# Designing a minibinder against a DUF596 protein

A tryptophan on a β-strand marked one side of the binding site on the DUF596 domain-containing protein from Roseateles sp. Beyond it lay a patch rich in aspartate and glutamate and a group of nonpolar side chains. A minibinder of 66 residues was edited against this surface, each new design being built on the current lead and compared with it. All structures were computed, and the effect of each edit was inferred from those predictions rather than measured.

Target sequence: MKQERYEWIRDSSEGMELDAVWDYVMEDACTFEDRKALFLHVLERLLREGNIKLIHMDTDIPMRGTVKEQIQQFSDAFPKTMDEMDLGEGNGIGLWFLTEQCPGGSAWQVPPLTGDQLPE

Starting binder sequence: QPVYEDGWAYRPYVAKLRLRAVLEVKALPKAERVAALEAREREFEERFAGYNIKPRFAPLREVIER

Computed backbone of the complex, before any changes:
């Protein structure tokens, strides 16, 4: 994936769940397997560059392990078909990422605070 | 609070709440679904205002219109 394409996806998906990344890599992929590979590539870069952390969908605690170990958990759990990814809805939007079968969800870095903008 | 000590927006299961919203909206008559989903989107935007969390509802519209 070209650097400019990665940067656009990163910026466009900020603050969203991982289904946004799945949606945005669709036009770069010819097959489900290509789309999976691109998604995992983008996810890995987001983690390595410190843009996101992953939170377990089932326990709501931060995922542990190296970036590579976390990517392996996604690869192992990943749907094998578009039908499984879409929970049978047939629209390519990745409903699976909203379920507890997905290993984790994204937590984005809080924007820099200015003046009296501290969270309670 | 939704911020970690190291400045991360900690947001448990927002994705799960989006899925729940879809399922509840699909239980409504088709004519009411778009307005109901938009109301849920406004509720989520208000609930998560001030965090780096942008609940993505536009793609869910295609799911509820089927």
């Amino acid at each position: 994936m070209k650097q400019e394409r990665y940067e656009w996806i990163r910026d466009s998906s900020e603050g969203m769940e991982l289904d946004a990344v799945w949606d945005y890599v669709m036009e770069d992929a010819c097959t489900f397997e290509d789309r999976k590979a691109l998604f995992l590539h983008v996810l890995e870069r987001l983690l390595r560059e410190g843009n996101i952390k992953l939170i377990h969908m089932d326990t709501d605690i931060p995922m542990r392990g190296t970036v590579k170990e976390q990517i392996q958990q996604f690869s192992d759990a990943f749907p094998k078909t578009m039908d499984e990814m879409d929970l049978g809805e047939g629209n390519g939007i990745g409903l699976w990422f909203l379920t507890e079968q997905c290993p984790g969800g994204s937590a984005w870095q809080v924007p820099p605070l200015t003046g009296d903008q501290l969270p309670e | 609070q939704p911020v970690y000590e190291d400045g991360w927006a900690y947001r448990p299961y927002v994705a799960k709440l989006r899925l729940r919203a879809v399922l509840e909206v699909k239980a409504l008559p088709k004519a009411e679904r778009v307005a109901a989903l938009e109301a849920r989107e406004r509720e989520f935007e208000e609930r998560f205002a001030g965090y780096n969390i942008k609940p993505r509802f536009a793609p869910l519209r295609e799911v509820i219109e089927r």

In the starting model, the binder's N-terminal loop ran beside that tryptophan, the target's Trp108. The binder's first helix lay across the target's Glu17 and Leu98, a later loop passed over the target's Gly15 to Asp23, and the binder's C-terminal region reached the target's Glu89 and Ile93.

## The acidic patch and its neighbours

Introducing R56F into the binder sharply lowered its predicted affinity for the target. Arg56, in a binder loop, had rested against the target's Met16, Ala20 and Asp23 while forming salt bridges with Asp19 and Asp23. With phenylalanine there, the model could not place the binder reliably. An aromatic ring offers nothing to replace the positive charge that paired with those aspartates, which probably accounted for the loss. Arg56 was retained.

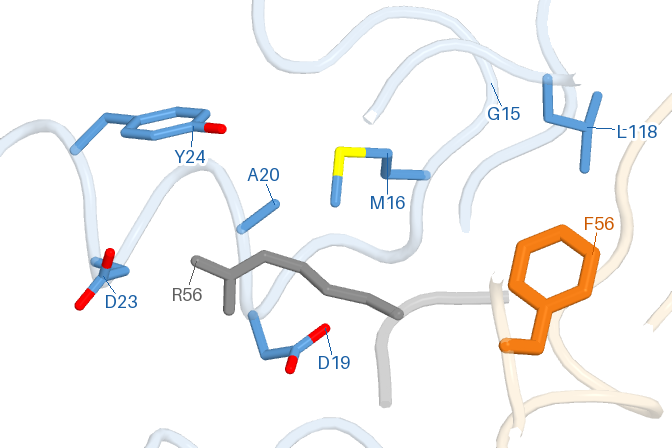
R56F beside the target's Met16, Asp19, Ala20 and Asp23, with the old side chain in gray, the new one in orange and target residues in blue. Each close-up shows one of several predicted models, with close polar atoms joined by dashes; some don't hold up in repeat predictions, and the text doesn't count them.

The binder was next modified through A15V, and its predicted affinity fell steeply. Ala15, in the binder's first helix, had sat against the target's Glu17 and Leu98. The valine design gave no dependable binding arrangement to inspect. Valine branches close to the backbone and is less suited to helices than alanine, so either crowding or helix strain could have contributed. The edit was discarded.

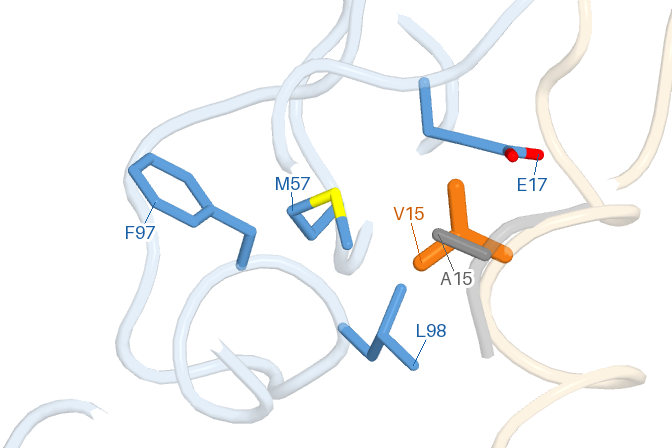
A15V with the target's Glu17, Met57, Phe97 and Leu98.

Judged against the current lead, the A15Y design had a looser predicted hold on the target. Tyrosine still met the target's Glu17 but contacted Met57 in place of Leu98, and the binder's neighbouring Lys16 lost its hydrogen bond to the backbone of Met57. The ring apparently could not settle where the methyl group had been. Its penalty was smaller than valine's, however, so volume alone did not set the cost. Alanine stayed.

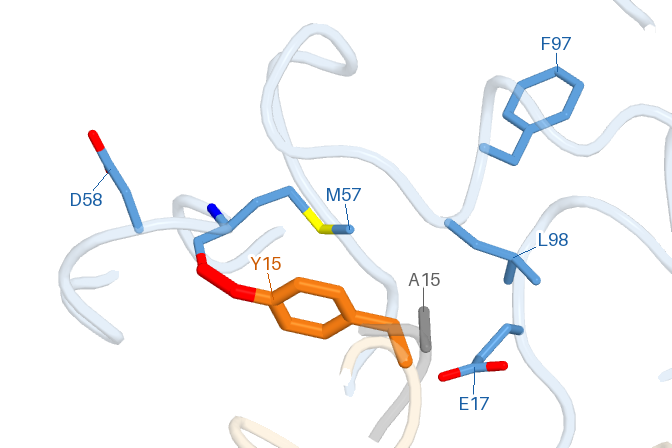
A15Y near the target's Glu17, Met57 and Leu98.

Per the model, the paired edits R56M and P59K probably lowered affinity. Met56 kept contact with the target's Met16 but gave up Ala20 and the salt bridges to Asp19 and Asp23. Lys59, in the binder's third helix, touched the target's Ile93 as proline had and made its own salt bridge to Asp23. The binder nevertheless shifted, losing hydrogen bonds from its Asn52 and Lys54 to the target's Glu14, Gln109 and Gly15. A nearby positive charge did not seem to stand in for Arg56, although the edits could not be judged separately. Neither was kept.

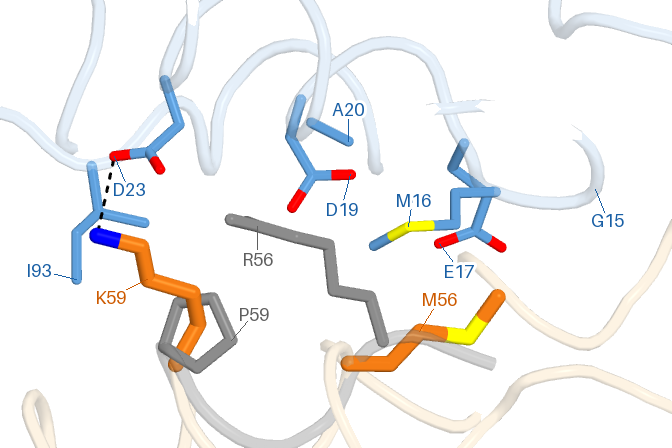
R56M and P59K with the target's Met16, Asp19, Asp23 and Ile93.

## Around Met57, Leu98 and Glu89

Under the Y13N edit, interaction with the target was predicted to be favoured. Tyr13, in the loop before the binder's first helix, had only grazed the target's Asp60. Asparagine lay against the target's Met57 and brought a backbone hydrogen bond with Asp60. A compact polar residue may have let this loop approach more closely. The gain came despite the loss of the binder's Ala9 backbone bond to the target's Trp108, and of its Lys16 salt bridge to Glu100. This design became the current lead.

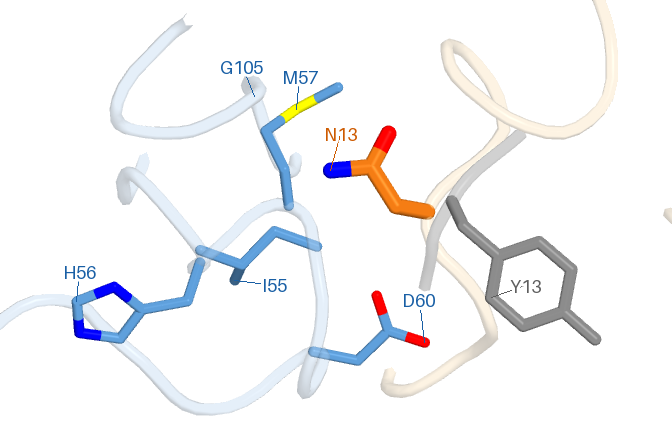
Y13N with the target's Ile55, Met57, Asp60 and Gly105.

Introducing L19E reduced the binder's predicted affinity. Leu19, on the first helix, had lain against the target's Leu98 and Thr99, and glutamate reached the same residues. The binder's Lys54 gained contact with the target's Met16, while its Lys16 lost the bond to Met57. Since the partners of position 19 were unchanged, the likely problem was chemical: a carboxylate is costly to shield from water against a leucine. Leu19 remained.

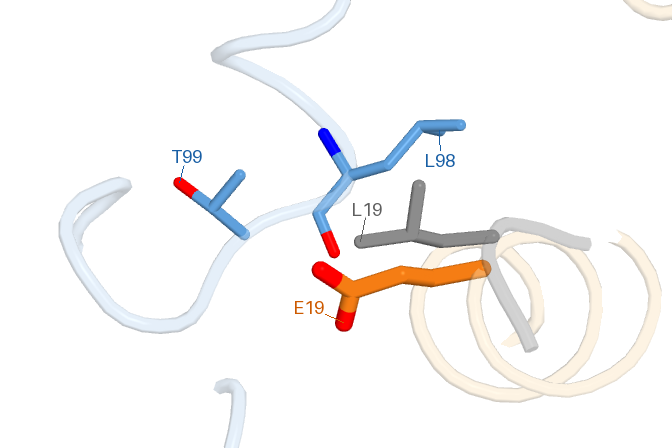
L19E facing the target's Leu98 and Thr99.

When the binder was modified through A15I, its computed affinity dropped sharply. Isoleucine kept alanine's contacts with the target's Glu17 and Leu98, added Met57 and Gly105, and made a backbone hydrogen bond to Glu17. Around it, the binder's Arg18 came against Glu17, but Val14 lost that contact and Lys16 lost its bond to Met57. A larger side chain can touch more of a target while disturbing the fit of its own helix, and that may have happened here. The edit was dropped.

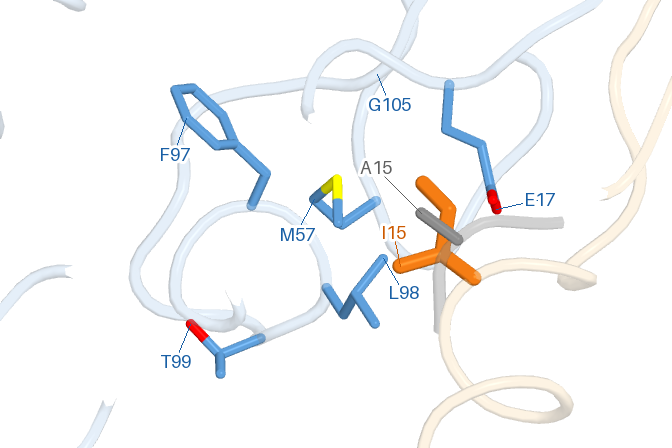
A15I among the target's Glu17, Met57, Leu98 and Gly105.

Compared with the current lead, the R66W design had a much looser modelled grip. Arg66, the binder's last residue, had only brushed the target's Glu89, and tryptophan found no consistent partner. The distant bond from the binder's Lys16 to the target's Met57 also disappeared. Removing a positive charge near an acidic surface may have mattered, but the contacts did not explain so large an effect. Arginine was kept.

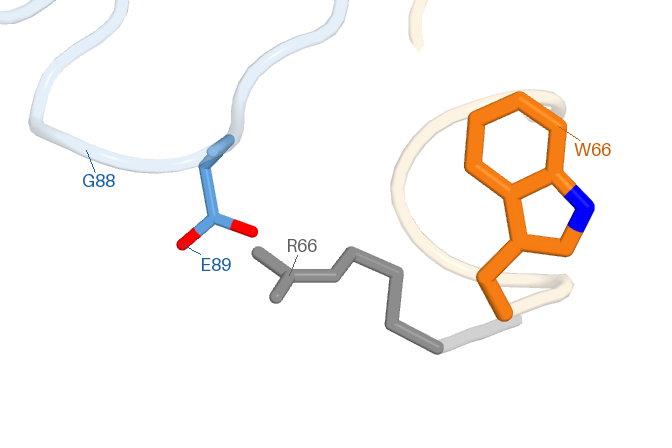
R66W near the target's Gly88 and Glu89.

## Glu17 and the face of the first helix

According to the model, V14T together with R18E probably weakened binding. Thr14, in the binder loop just before the helix, exchanged valine's contact with the target's Glu17 for a hydrogen bond. The helical Arg18 had formed salt bridges with the target's Glu17 and Asp19 and touched Leu98, whereas Glu18 put a negative charge close to those acids. Gains elsewhere, including a backbone bond from the binder's Ala15 to Glu17, did not compensate. Repulsion was the most plausible cause, though threonine's own effect remained unknown. Both edits were set aside.

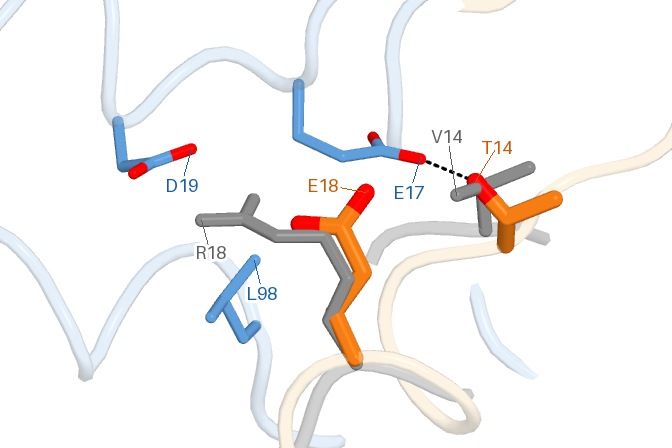
V14T and R18E with the target's Glu17, Asp19 and Leu98.

With V14I and A15L, interaction with the target was predicted to be strongly disfavoured. Ile14 made only glancing contact with the target's Glu17, where valine had rested. Leu15 touched the target's Glu17, Met57 and Gly105 and made a backbone bond to Glu17, but it left Leu98, and the binder's Lys16 again lost its bond to Met57. The result could not be assigned to either edit, but it agreed with the earlier designs in which anything larger than Ala15 fared worse. The lead was unchanged.

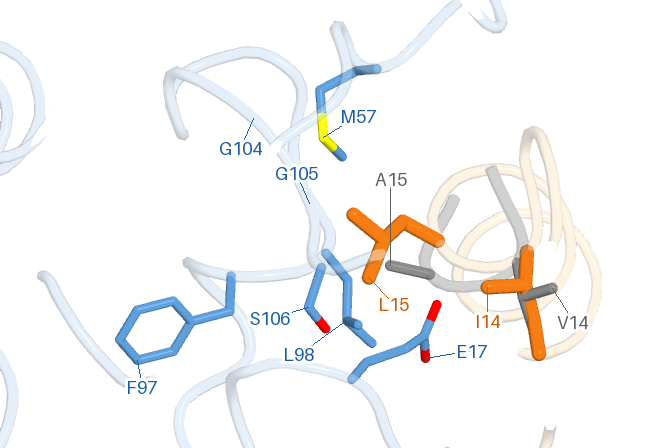
V14I and A15L near the target's Glu17, Met57, Leu98 and Gly105.

Introducing Y10N and R18W together lowered predicted affinity. In the binder's N-terminal loop, position 10 traded a faint contact with the target's Asp60 for a faint one with Val110. Trp18 lay against the target's Glu17 but lacked arginine's salt bridges to Glu17 and Asp19 and its contact with Leu98. The binder's Arg11 picked up a salt bridge to Glu17, while Val14 lost touch with it. The missing charge at position 18 was a likely contributor, but the pair left this unresolved, and neither edit was carried forward.

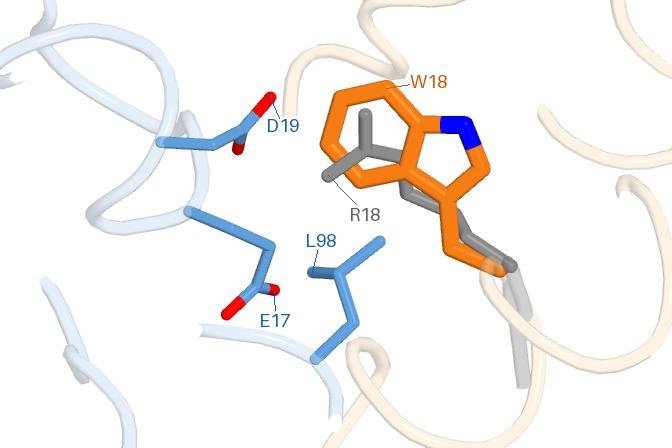
R18W with the target's Glu17, Asp19 and Leu98.

The binder was then altered through L19K, and its predicted affinity fell heavily. Leucine had covered the target's Leu98 and Thr99, but with lysine the model found no trustworthy placement for the binder. Both charge signs had now done worse at this position, suggesting that it needed a nonpolar side chain even on a target with so many acidic residues. Leu19 stayed.

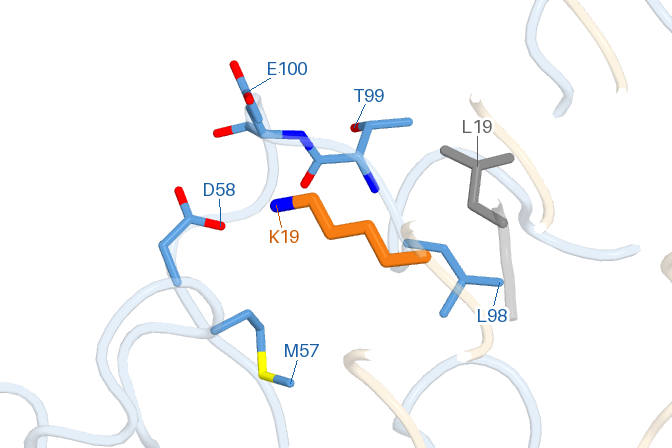
L19K with the target's Leu98, Thr99 and Glu100.

## The helix flanks and the N-terminal loop

Set against the current lead, the K16R design had a firmer predicted hold. Lys16, on the binder's first helix, had touched the target's Met57 and hydrogen-bonded to its backbone. Arginine gave up that bond but spread across Met57, Thr99 and Glu100, its broad, positively charged end plausibly suiting this acidic rim. The bond that several weaker designs had lost was therefore dispensable, at least with arginine present.

Other contacts changed too. The binder's Ala9 came against the target's Val110 and its Arg11 formed a salt bridge with the target's Glu14, while its Asn52 lost hydrogen bonds to Glu14 and Gln109 and its Val14 left Glu17. The benefit may not have been purely local. This design, carrying Y13N and K16R, became the current lead.

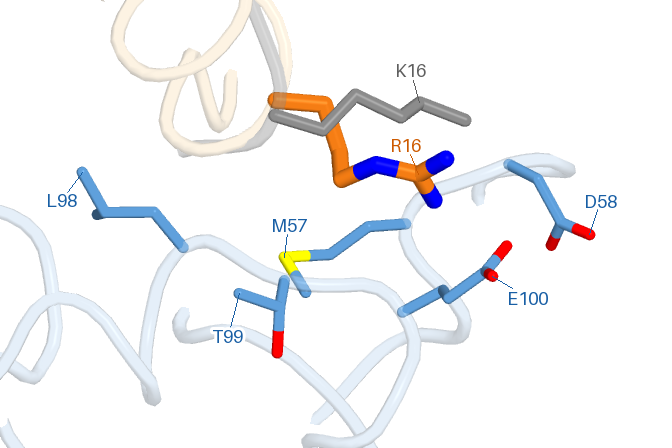
K16R with the target's Met57, Asp58, Thr99 and Glu100.

By the model's estimate, Y10R probably cut affinity substantially. In the current lead, the binder's Tyr10 lay across the target's Lys53, Ala107 and Gln109, whereas arginine merely skimmed Asp60. The binder shifted, its Ala9 leaving the target's Val110 and its Arg11 leaving the target's Glu14, and new bonds from its Gly7 and Asn13 did not make up the difference. The aromatic ring may have held the loop in register, on a surface where the target's lysine would also discourage another positive charge. Tyr10 was retained.

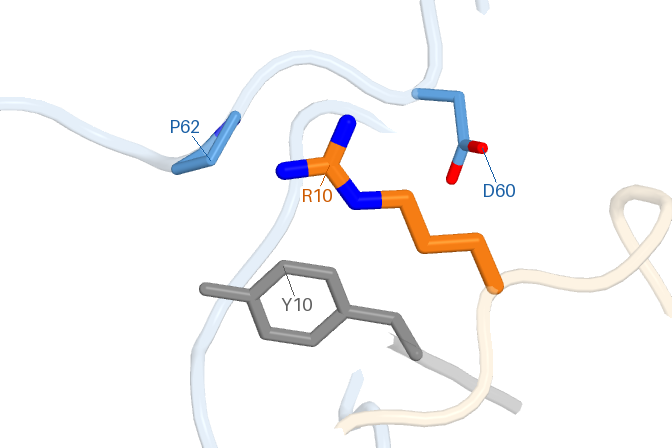
Y10R with the target's Asp60 and Pro62, the old binder overlaid on the new pose.

Under R18H, interaction with the target was expected to be heavily disfavoured. Histidine kept contact with the target's Leu98 and hydrogen-bonded to Glu17, but arginine's salt bridge to Asp19 was gone. The binder again shifted, its Ala9 losing the backbone bond to the target's Val110 and its Tyr10 leaving Ala107 for Ile55. Histidine is shorter and mostly uncharged at neutral pH. Made alone, this edit supported what the paired edits had suggested, that position 18 needed arginine's charge and reach. It was not kept.

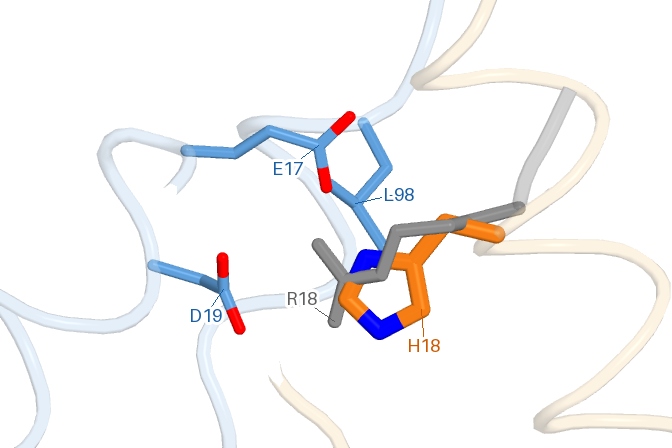
R18H beside the target's Glu17, Asp19 and Leu98.

Introducing V3L and V22L together raised the binder's predicted affinity. Position 3, in the N-terminal loop, had no persistent contact with the target before or after. On the first helix, Leu22 reached the target's Leu95, which valine had not, while the binder's Val63 lost its contact with that residue. Leucine's greater length and helix preference made V22L the easier edit to rationalise, but neither was tried alone. Both were carried into the new lead.

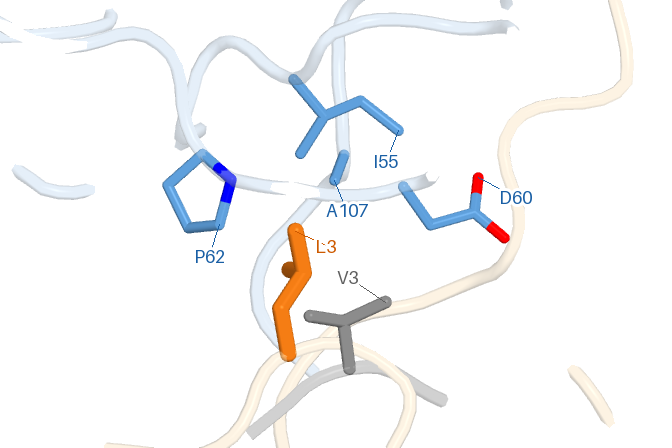
V3L with the target's Ile55, Asp60, Pro62 and Ala107.

The binder was modified through R16L, and its modelled affinity fell markedly. In the current lead, Arg16 lay against the target's Met57, Thr99 and Glu100 and formed a salt bridge with Asp58. Leucine touched all of these but could not pair with the acid. The N-terminal loop also rearranged, the binder's Trp8 gaining contacts as its Ala9, Tyr10 and Arg11 lost some. Covering this rim without a positive charge appeared insufficient, and Arg16 stayed.

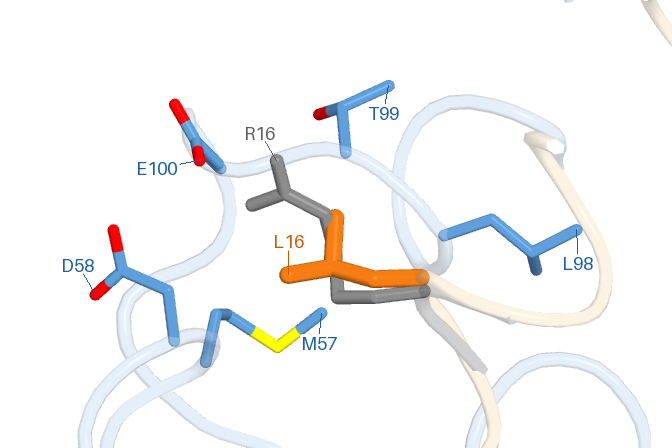
R16L with the target's Met57, Asp58, Thr99 and Glu100.

## The assembled interface

The best design combined V3L, Y13N, K16R and V22L. It was predicted to bind far better than the starting binder, and its interface was modelled with confidence.

Final binder sequence: QPLYEDGWAYRPNVARLRLRALLEVKALPKAERVAALEAREREFEERFAGYNIKPRFAPLREVIER

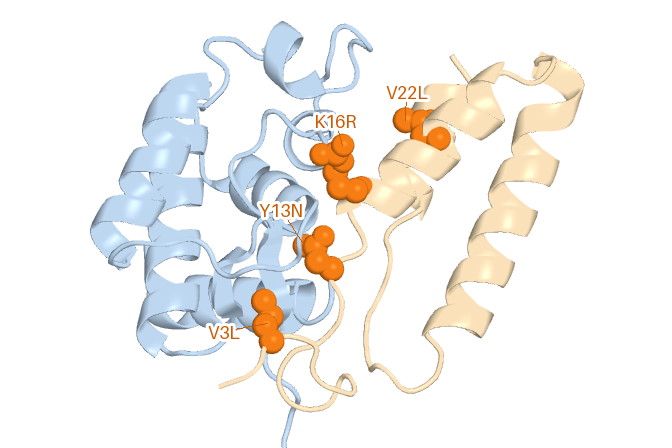
The final complex, with the target in pale blue, the binder in pale orange and side chains that differ from the start as orange spheres.

## What this target wants from a binder

The predictions favoured arginine facing the acidic patches: binder position 56 at the target's Asp19 and Asp23, position 18 at Glu17 and Asp19, and position 16 at Asp58. Every design that removed the positive charge from one of these positions fared worse. Arg66 was also worth keeping, for less clear reasons.

Between the charges, they favoured closely fitted nonpolar residues: a small alanine at binder position 15, leucine at 19 against the target's Leu98 and Thr99, and possibly leucine at 22 against Leu95. In the binder's N-terminal loop, they preferred a compact asparagine at 13 beside the target's Met57 and a tyrosine at 10 over the strand carrying Trp108, where the binder's Ala9 and Arg11 supplied backbone hydrogen bonds in the final model.

The changes to avoid, by these predictions, were enlarging position 15, placing either charge at 19, putting arginine at 10, and setting neutral or acidic side chains where the binder met the target's carboxylates with arginine.